Target, a colicin immunity protein from Pseudomonadota: MNINKSFLYESPDAFFQMNGSVNMRLSPDAALLVCAQAARQGLVIARVEGGIWHAPGFESRLDCIWDGQDPPLDEDQASRNNKDAARFIASQASAHSAFILTAPPLTGWPHRAKKQQPG

Starting antibody Fv, numbered sequentially along each chain: VH: EVQLVESGAEVKKPGSSVKVSCKASGGTFSESGLSWVRQAPGQGLEWMGRILPIVDYKRYAQKFQGRVTITADESTSTAYMELSSLRSEDTAVYYCARRYVNSDNKVREYWGQGTTVTVSS VL: QSALTQPASVSGSLGQSVTISCTGTSSDPRVIYRFSWYQQHPGKAPNLMIYDTRRALGVSNRFSGSKSGNTASLTISGLQAEDEADYYCSSAVPYTGVVFGGGTKLTVL

Backbone model:
């Protein structure tokens, strides 16, 4: 399934089914729902980037960035981290209309060892 | 199917409060936003606020800050809107509305039948 | 005054097309409107027709939405008698919340 970067996704299910990490632009509600479900889906929210949705594009905002914990984590650690990500999104949603979530597996970044300094 | 049933009509005195309920059936209660919208007789629509129950995320219209409280009870699939310090201009039909998004990212909204609140002395 | 301006009324003949406009009046460059359109028949709850230029699930393709700058347009083609209703645009506005336009009464001639 190809993620359409010119599309604002309203469904958290799309994020999990299509592996939306890094690429999917989410509405505030969809982003919050992803955070609420991510730990049981085996994911940790390592970064949130918020901005303004100018259909069909996304204007990222440097004042709307949150960095979380990196894997590996257990599910309880990921759940606590992901609640913090949701709290950040909720605090920003009054002024920001779209979010990108970086959500690696709990067990580790798939290419972390290959890059030495993943961004 | 998704259905929203609101509580019955209310007649209230100025200065009192009203609490309208909205019971949802069908679908997943906690995973969609629920909004409250009112409409005074012969007037347009006015958004009051919303809640996303799964994360207890609430947002109120600036106009109603301090007078409105929106809550949800997941165990009964019921949302509530409480409006305090009622005035005659709060006489309106109060609607709850719920947005559903399917797996193809297509949107539908379901609306309650409306609750008439009359504020008179 | 509403932050979204709509004409009070429009009319069209059966089978023709009609367009209803909605303009956001904010000069704040951080206000980017994402318009929705609602249809409301007398005595009924509103019905979502268009969200962010897309048709809501189950809405006829006779209804289309578009946007240019701060102005949204709802176009109804092949006008039918049951299209006679009130139409409202809405958008989220930072810190204010969701606002509705004043509504447009569509009369089908």
């Amino acid at each position: 399934m190809n993620i359409n970067k010119s599309f604002l996704y309203e469904s958290p299910d799309a994020f999990f089914q299509m592996n939306g990490s890094v690429n999917m632009r989410l509405s505030p509600d969809a982003a919050l729902l992803v955070c609420a479900q991510a730990a049981r889906q085996g994911l940790v929210i390592a970064r949130v980037e918020g901005g303004i949705w100018h259909a069909p594009g996304f204007e990222s905002r440097l004042d709307c960035i949150w960095d979380g914990q990196d894997p590996p984590l257990d599910e309880d650690q990921a759940s606590r981290n992901n609640k913090d990500a949701a709290r950040f999104i909720a605090s920003q949603a009054s002024a920001h209309s779209a979010f990108i979530l970086t959500a690696p597996p709990l067990t580790g970044w798939p290419h972390r060892a290959k890059k030495q300094q993943p961004g | 199917e998704v259905q929203l049933v609101e509580s019955g009509a209310e007649v209230k005195k100025p200065g009192s409060s009203v609490k309208v309920s909205c019971k949802a059936s069908g679908g997943t209660f906690s995973e969609s936003g629920l909004s409250w919208v009112r409409q005074a007789p012969g007037q347009g629509l006015e958004w009051m606020g919303r809640i996303l129950p799964i994360v207890d995320y609430k947002r109120y219209a600036q106009k109603f800050q301090g007078r409105v409280t929106i809550t949800a009870d997941e165990s009964t699939s019921t949302a509530y809107m409480e409006l305090s310090s009622l005035r005659s201009e709060d006489t309106a039909v109060y609607y709850c509305a719920r947005r559903y998004v399917n797996s193809d990212n297509k949107v539908r909204e379901y609306w309650g039948q409306g609750t008439t609140v009359t504020v008179s002395s | 005054q509403s932050a979204l301006t709509q004409p009070a009324s429009v009319s069209g003949s059966l089978g023709q097309s009609v367009t209803i406009s909605c303009t956001g009046t904010s000069s704040d460059p951080r206000v980017i409107y994402r318009f929705s359109w609602y249809q409301q028949h007398p005595g009924k709850a509103p019905n979502l027709m268009i969200y962010d230029t897309r048709r809501a699930l189950g809405v006829s393709n006779r209804f289309s939405g578009s946007k240019s700058g701060n102005t949204a347009s709802l176009t109804i083609s092949g006008l039918q008698a049951e299209d006679e209703a009130d139409y409202y645009c809405s958008s989220a506005v930072p810190y204010t919340g969701v606002v509705f336009g004043g509504g447009t009464k569509l009369t089908v001639l």

Heavy-chain CDR-H2 covers a helical target patch around Asp29, Leu32, Leu33, Ala36 and Ala90, while CDR-H3 follows the target loop from Phe7 to Ser11. The light chain also reaches that loop, along with target Ile52, His54, Ser94 and Ala95. All structures and binding effects here are model predictions, not experimental findings.

## Variant 1

With light-chain Pro94Leu, predicted association with the target improves greatly. The CDR-L3 proline only grazes target Ser94 and Ala95, whereas leucine rests against Ala95, His96 and Ser97, probably filling space that proline cannot reach. Elsewhere, heavy-chain Glu31 gains a salt bridge to target Arg40, and light-chain Arg30 takes over from Ile32 against target Ile52. The replacement is carried forward.

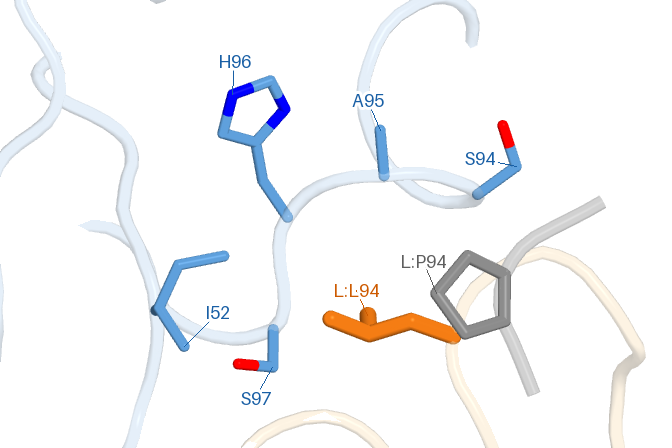
Light-chain Pro94Leu, old side chain gray and new orange, with target Ile52 and Ser94 to Ser97 in blue. Each close-up shows one of several predicted models, with close polar atoms joined by dashes; the text goes by what most predictions agree on, which may be fewer bonds.

## Variant 2

Following heavy-chain Ile54Phe and Tyr57Ile, computed affinity falls far below the best design so far. In CDR-H2, phenylalanine keeps the contact with target Ala36 and adds Cys35, Lys83 and Ala86, while isoleucine loses target Leu32 and scarcely reaches Ala90. The pose shifts. Crowding at one position or lost aromatic packing at the other could be responsible.

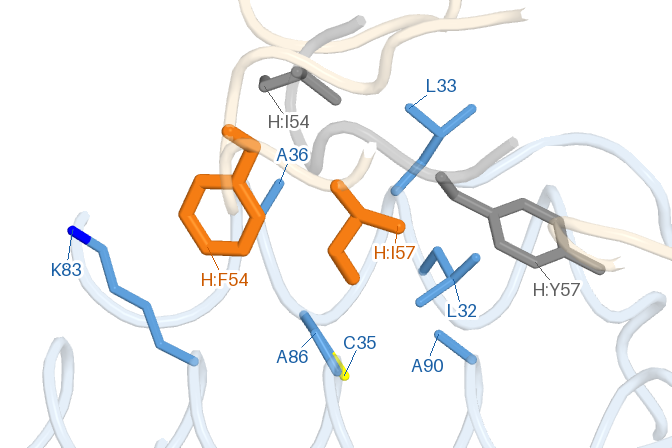
Heavy-chain Ile54Phe and Tyr57Ile with target Leu32, Cys35, Ala36, Lys83, Ala86 and Ala90.

## Variant 3

Heavy-chain Thr28Ser with Ile54Val strengthens modelled engagement. Position 28, in CDR-H1, has no stable target contact before or after. Valine retains target Ala36 with one carbon fewer, and heavy-chain Glu31 gains a hydrogen bond to target Gln37. A smaller side chain may seat better against this helix, though neither replacement is tested alone. Both are kept.

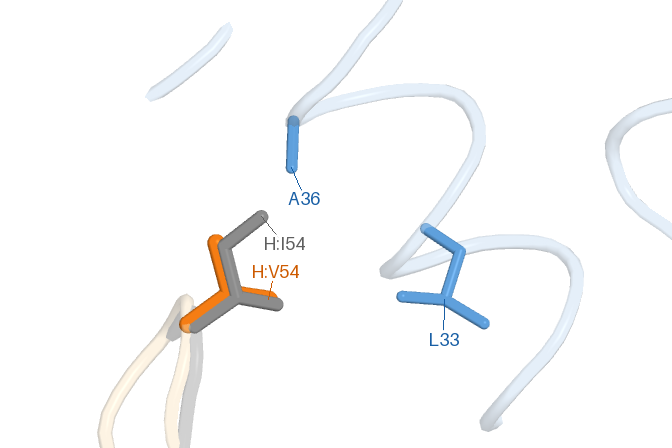
Heavy-chain Ile54Val beside target Leu33 and Ala36.

## Variant 4

Heavy-chain Val55Leu and light-chain Tyr33Met bring a large predicted loss in complex formation. Leucine keeps target Leu32 and adds Ala86, but the CDR-L1 methionine gives up tyrosine's contact with target Ser97 and only brushes Ala55. Packing on target Phe7, Ala93 and Ser94 also disappears, suggesting a disturbance that spreads from one or both positions.

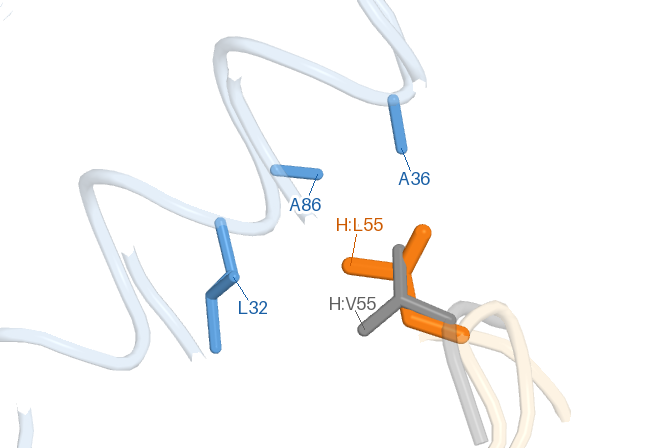
Heavy-chain Val55Leu with target Leu32, Ala36 and Ala86.

## Variant 5

With heavy-chain Ser103Pro and Asn105Asp, both in CDR-H3, predicted association seems to hold. Proline settles against target Asp13, which serine only skims. Aspartate loses packing on target Ser11 but keeps the hydrogen bonds to the Glu10 and Ser11 backbone, plausibly because it resembles asparagine in shape. Neither is kept.

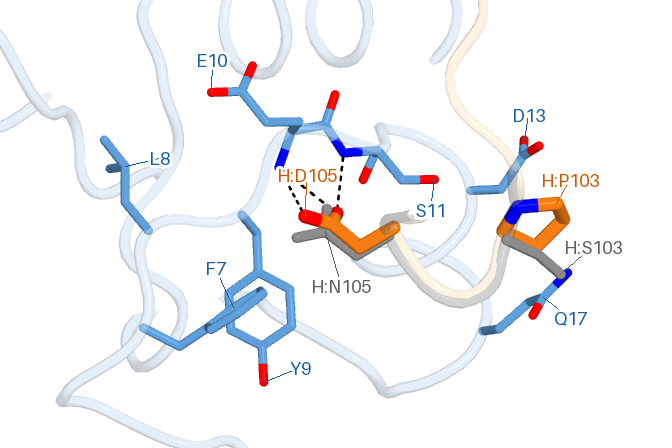
Heavy-chain Ser103Pro and Asn105Asp with target Phe7 to Ser11 and Asp13.

## Variant 6

After heavy-chain Ser32His, computed affinity is about level with the best design so far. Neither residue makes lasting target contact from this CDR-H1 position. Heavy-chain Glu31 loses packing on target Leu33, and heavy-chain Asn105 on target Ser11, without evident cost. Serine stays.

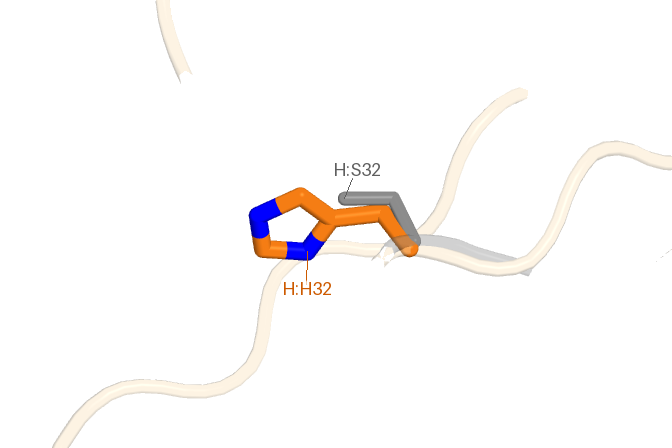
Heavy-chain Ser32His, with no target residue near enough to draw.

## Variant 7

Light-chain Arg30Thr with Tyr33Ile weakens modelled engagement. The CDR-L1 arginine lies across target Ile52 and His54 and pairs with Glu59; the short, neutral threonine keeps only His54. Isoleucine still meets target Ser97. The missing reach and salt bridge are a likely cause, although the two replacements are not separated.

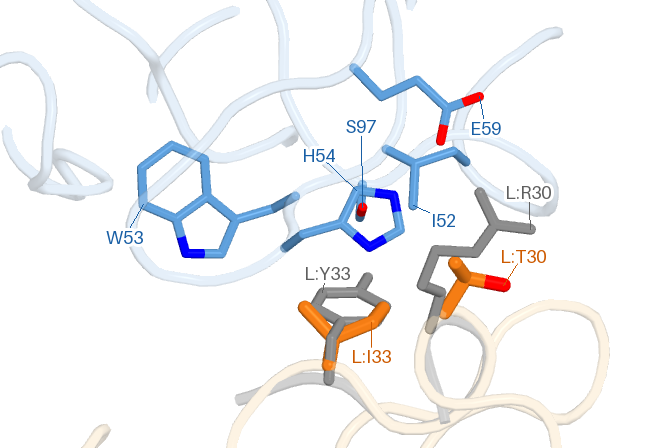
Light-chain Arg30Thr and Tyr33Ile with target Ile52, His54, Glu59 and Ser97.

## Variant 8

For heavy-chain Val54Leu and light-chain Tyr95Ile, the predicted consequence is a large loss in binding. Leucine adds target Leu33 to its Ala36 contact. Isoleucine preserves the backbone hydrogen bond to target Ser94 and packs against Ser94 and Ala95. Heavy-chain Glu31, however, loses target Gln37. Extra bulk against the helix or removal of the aromatic ring may spoil the fit.

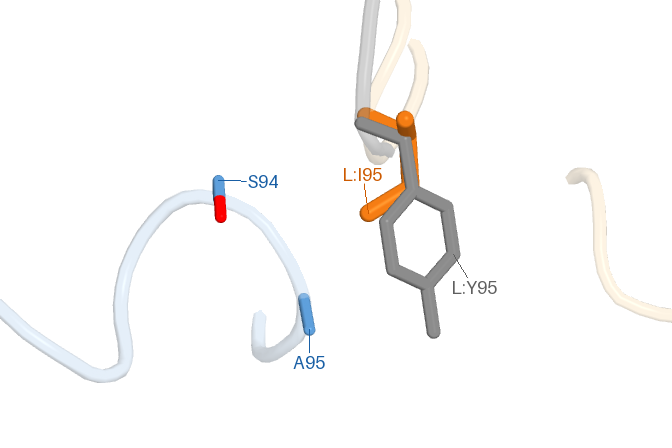
Light-chain Tyr95Ile beside target Ser94 and Ala95.

## Variant 9

With heavy-chain Ser103Asn, predicted association deteriorates. Both residues merely skim target Ser11, Asp13, Ala14 and Gln17. Heavy-chain Asn105 loses packing on target Ser11, but that also happens harmlessly in variant 6, so the contacts do not explain the decline.

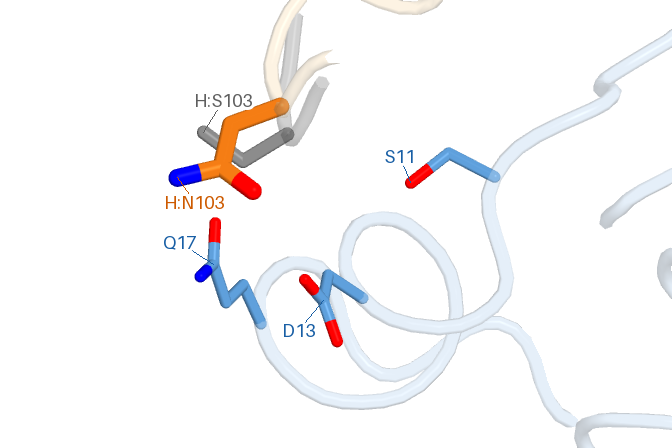
Heavy-chain Ser103Asn with target Ser11, Asp13 and Gln17.

## Variant 10

Following heavy-chain Gly33Pro and Tyr100Phe, computed affinity rises above the best design so far. Proline makes glancing contact with target Asp29, where glycine has none, and neither aromatic residue steadily touches the target. The contacts explain little; proline may stiffen CDR-H1, or phenylalanine may help CDR-H3 settle. Both are carried forward.

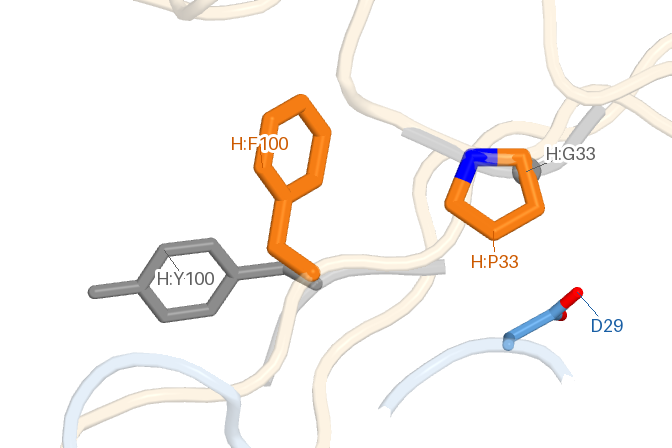
Heavy-chain Gly33Pro and Tyr100Phe with target Asp29.

## Variant 11

Heavy-chain Tyr57Pro with light-chain Arg54His sharply weakens modelled engagement. Tyrosine spans target Leu32, Ala90 and Ala93, whereas proline hardly reaches the first two. In CDR-L2, histidine retains only a trace of arginine's contact with target Phe7. Both replacements reduce packing on nonpolar surface, and either could account for the drop.

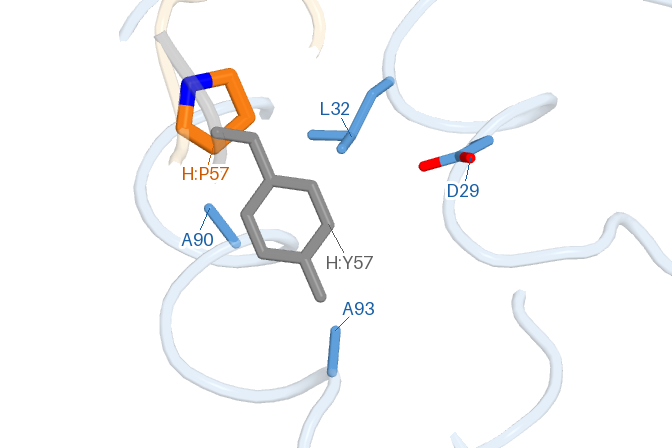
Heavy-chain Tyr57Pro with target Asp29, Leu32, Ala90 and Ala93.

## Variant 12

Heavy-chain Asn105Asp and light-chain Arg30Lys make little predicted difference to complex formation. Aspartate again preserves the hydrogen bonds to the target backbone. Lysine keeps target Ile52, His54 and the Glu59 salt bridge, suggesting that either long, positive side chain serves here. Neither replacement is kept.

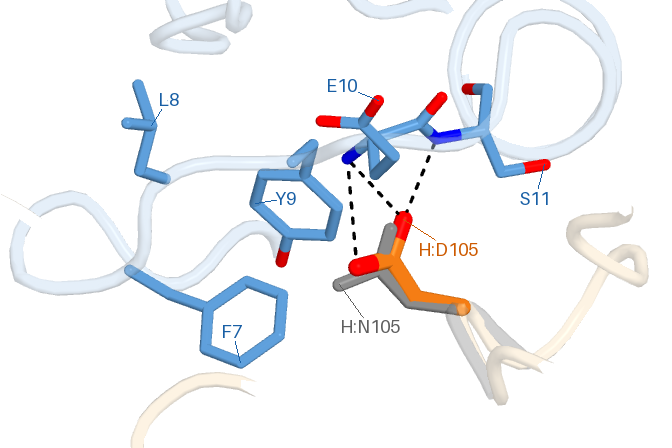
Heavy-chain Asn105Asp along target Phe7 to Ser11.

## Variant 13

With light-chain Tyr51Lys, predicted association holds about steady. This framework position trades a hydrogen bond and packing with target Glu10 for a salt bridge. Any benefit may be offset as light-chain Asp52 comes near the same negative charge and CDR-H3 loses hydrogen bonds to target Ser11. Tyrosine stays.

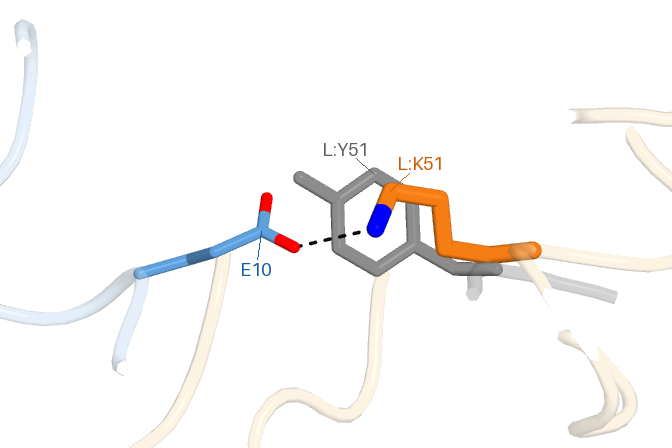
Light-chain Tyr51Lys beside target Glu10.

## Variant 14

After heavy-chain Arg59Thr, computed affinity is roughly maintained. The CDR-H2 arginine leans on target Ser94, while threonine makes no stable contact, so that packing appears to contribute little. The replacement is not kept.

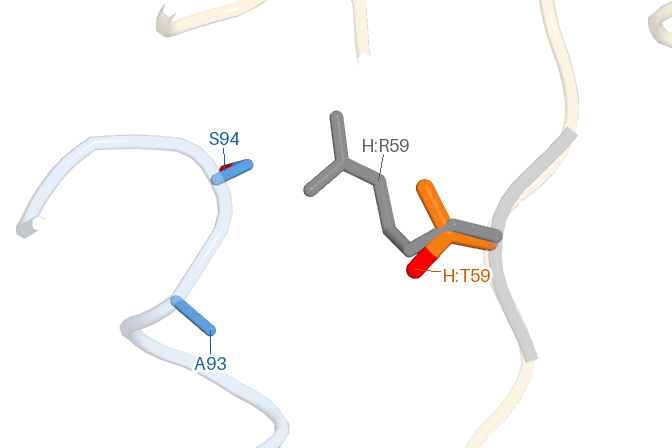
Heavy-chain Arg59Thr with target Ala93 and Ser94.

## Variant 15

Heavy-chain Glu31Asn leaves modelled engagement essentially unchanged. Asparagine keeps target Leu33 but loses the Gln37 hydrogen bond and the Arg40 salt bridge. These polar bonds may barely repay the cost of shedding water. Glutamate stays.

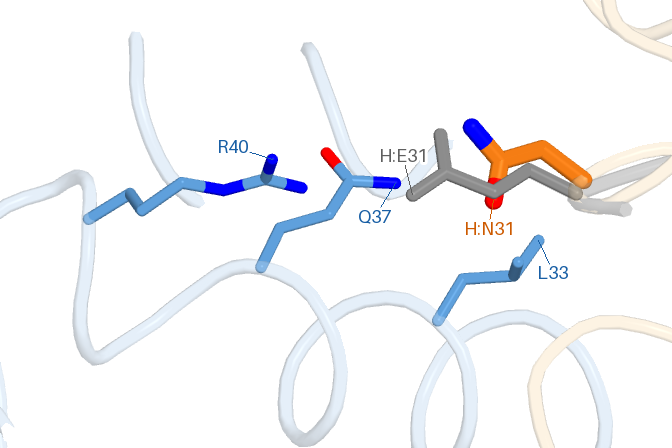
Heavy-chain Glu31Asn with target Leu33, Gln37 and Arg40.

## Variant 16

Heavy-chain Ser103Glu and light-chain Ile32Pro bring no clear predicted gain or loss in binding. Glutamate places a like charge near target Asp13. The CDR-L1 proline meets target Ile52, where isoleucine has no steady contact, while light-chain Tyr33 loses target Ser97. These effects may be small or may cancel. Neither replacement is kept.

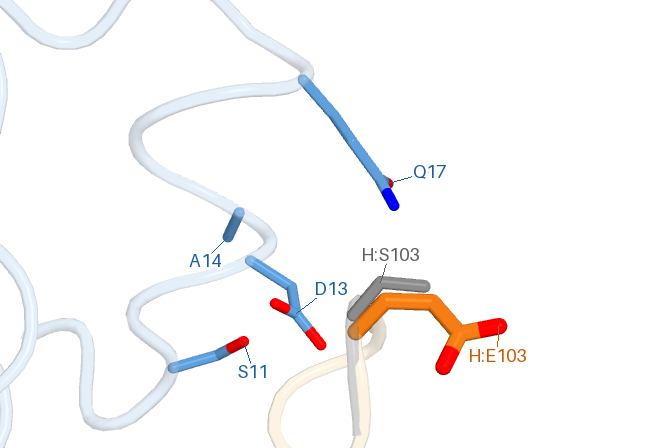
Heavy-chain Ser103Glu with target Ser11, Asp13, Ala14 and Gln17.

## The resulting design

The best design overall is variant 10, combining light-chain Pro94Leu with heavy-chain Thr28Ser, Gly33Pro, Ile54Val and Tyr100Phe. It is predicted to bind far better than the start, with a confidently modelled interface.

Its sequence: VH: EVQLVESGAEVKKPGSSVKVSCKASGGSFSESPLSWVRQAPGQGLEWMGRILPVVDYKRYAQKFQGRVTITADESTSTAYMELSSLRSEDTAVYYCARRFVNSDNKVREYWGQGTTVTVSS VL: QSALTQPASVSGSLGQSVTISCTGTSSDPRVIYRFSWYQQHPGKAPNLMIYDTRRALGVSNRFSGSKSGNTASLTISGLQAEDEADYYCSSAVLYTGVVFGGGTKLTVL

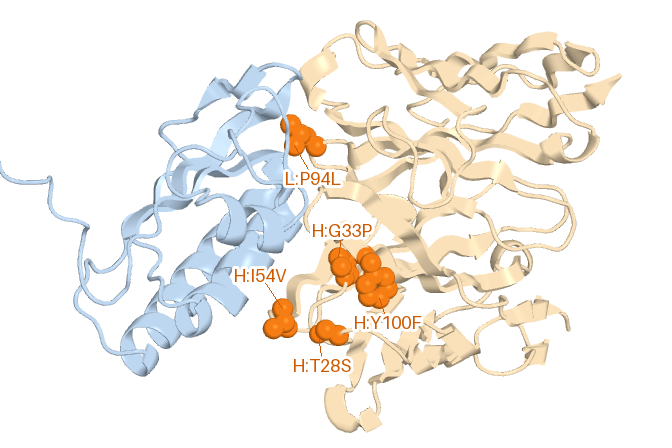
The final complex, target pale blue and binder pale orange, with side chains that differ from the start as orange spheres.

## What the target wants

The predictions most clearly favor leucine at light-chain 94, lying against target Ala95 to Ser97. On the target's helical patch they favor compact valines at heavy-chain 54 and 55 and a broad tyrosine at 57. Near target Glu59 they favor a long, positive side chain at light-chain 30. These latter preferences, like heavy-chain Pro33 and Phe100, rest on paired replacements.

The target's Phe7 to Ser11 loop accepts asparagine or aspartate at heavy-chain 105. Salt bridges from heavy-chain Arg50 to target Asp29 and from light-chain Arg34 to target Glu10 remain in the interface but are untested, while the polar bonds of heavy-chain Glu31 and the packing of Arg59 appear dispensable.

The predictions disfavor asparagine at heavy-chain 103, along with combinations that enlarge heavy-chain 54 or 55 or remove the tyrosines at heavy-chain 57 and light-chain 33 and 95.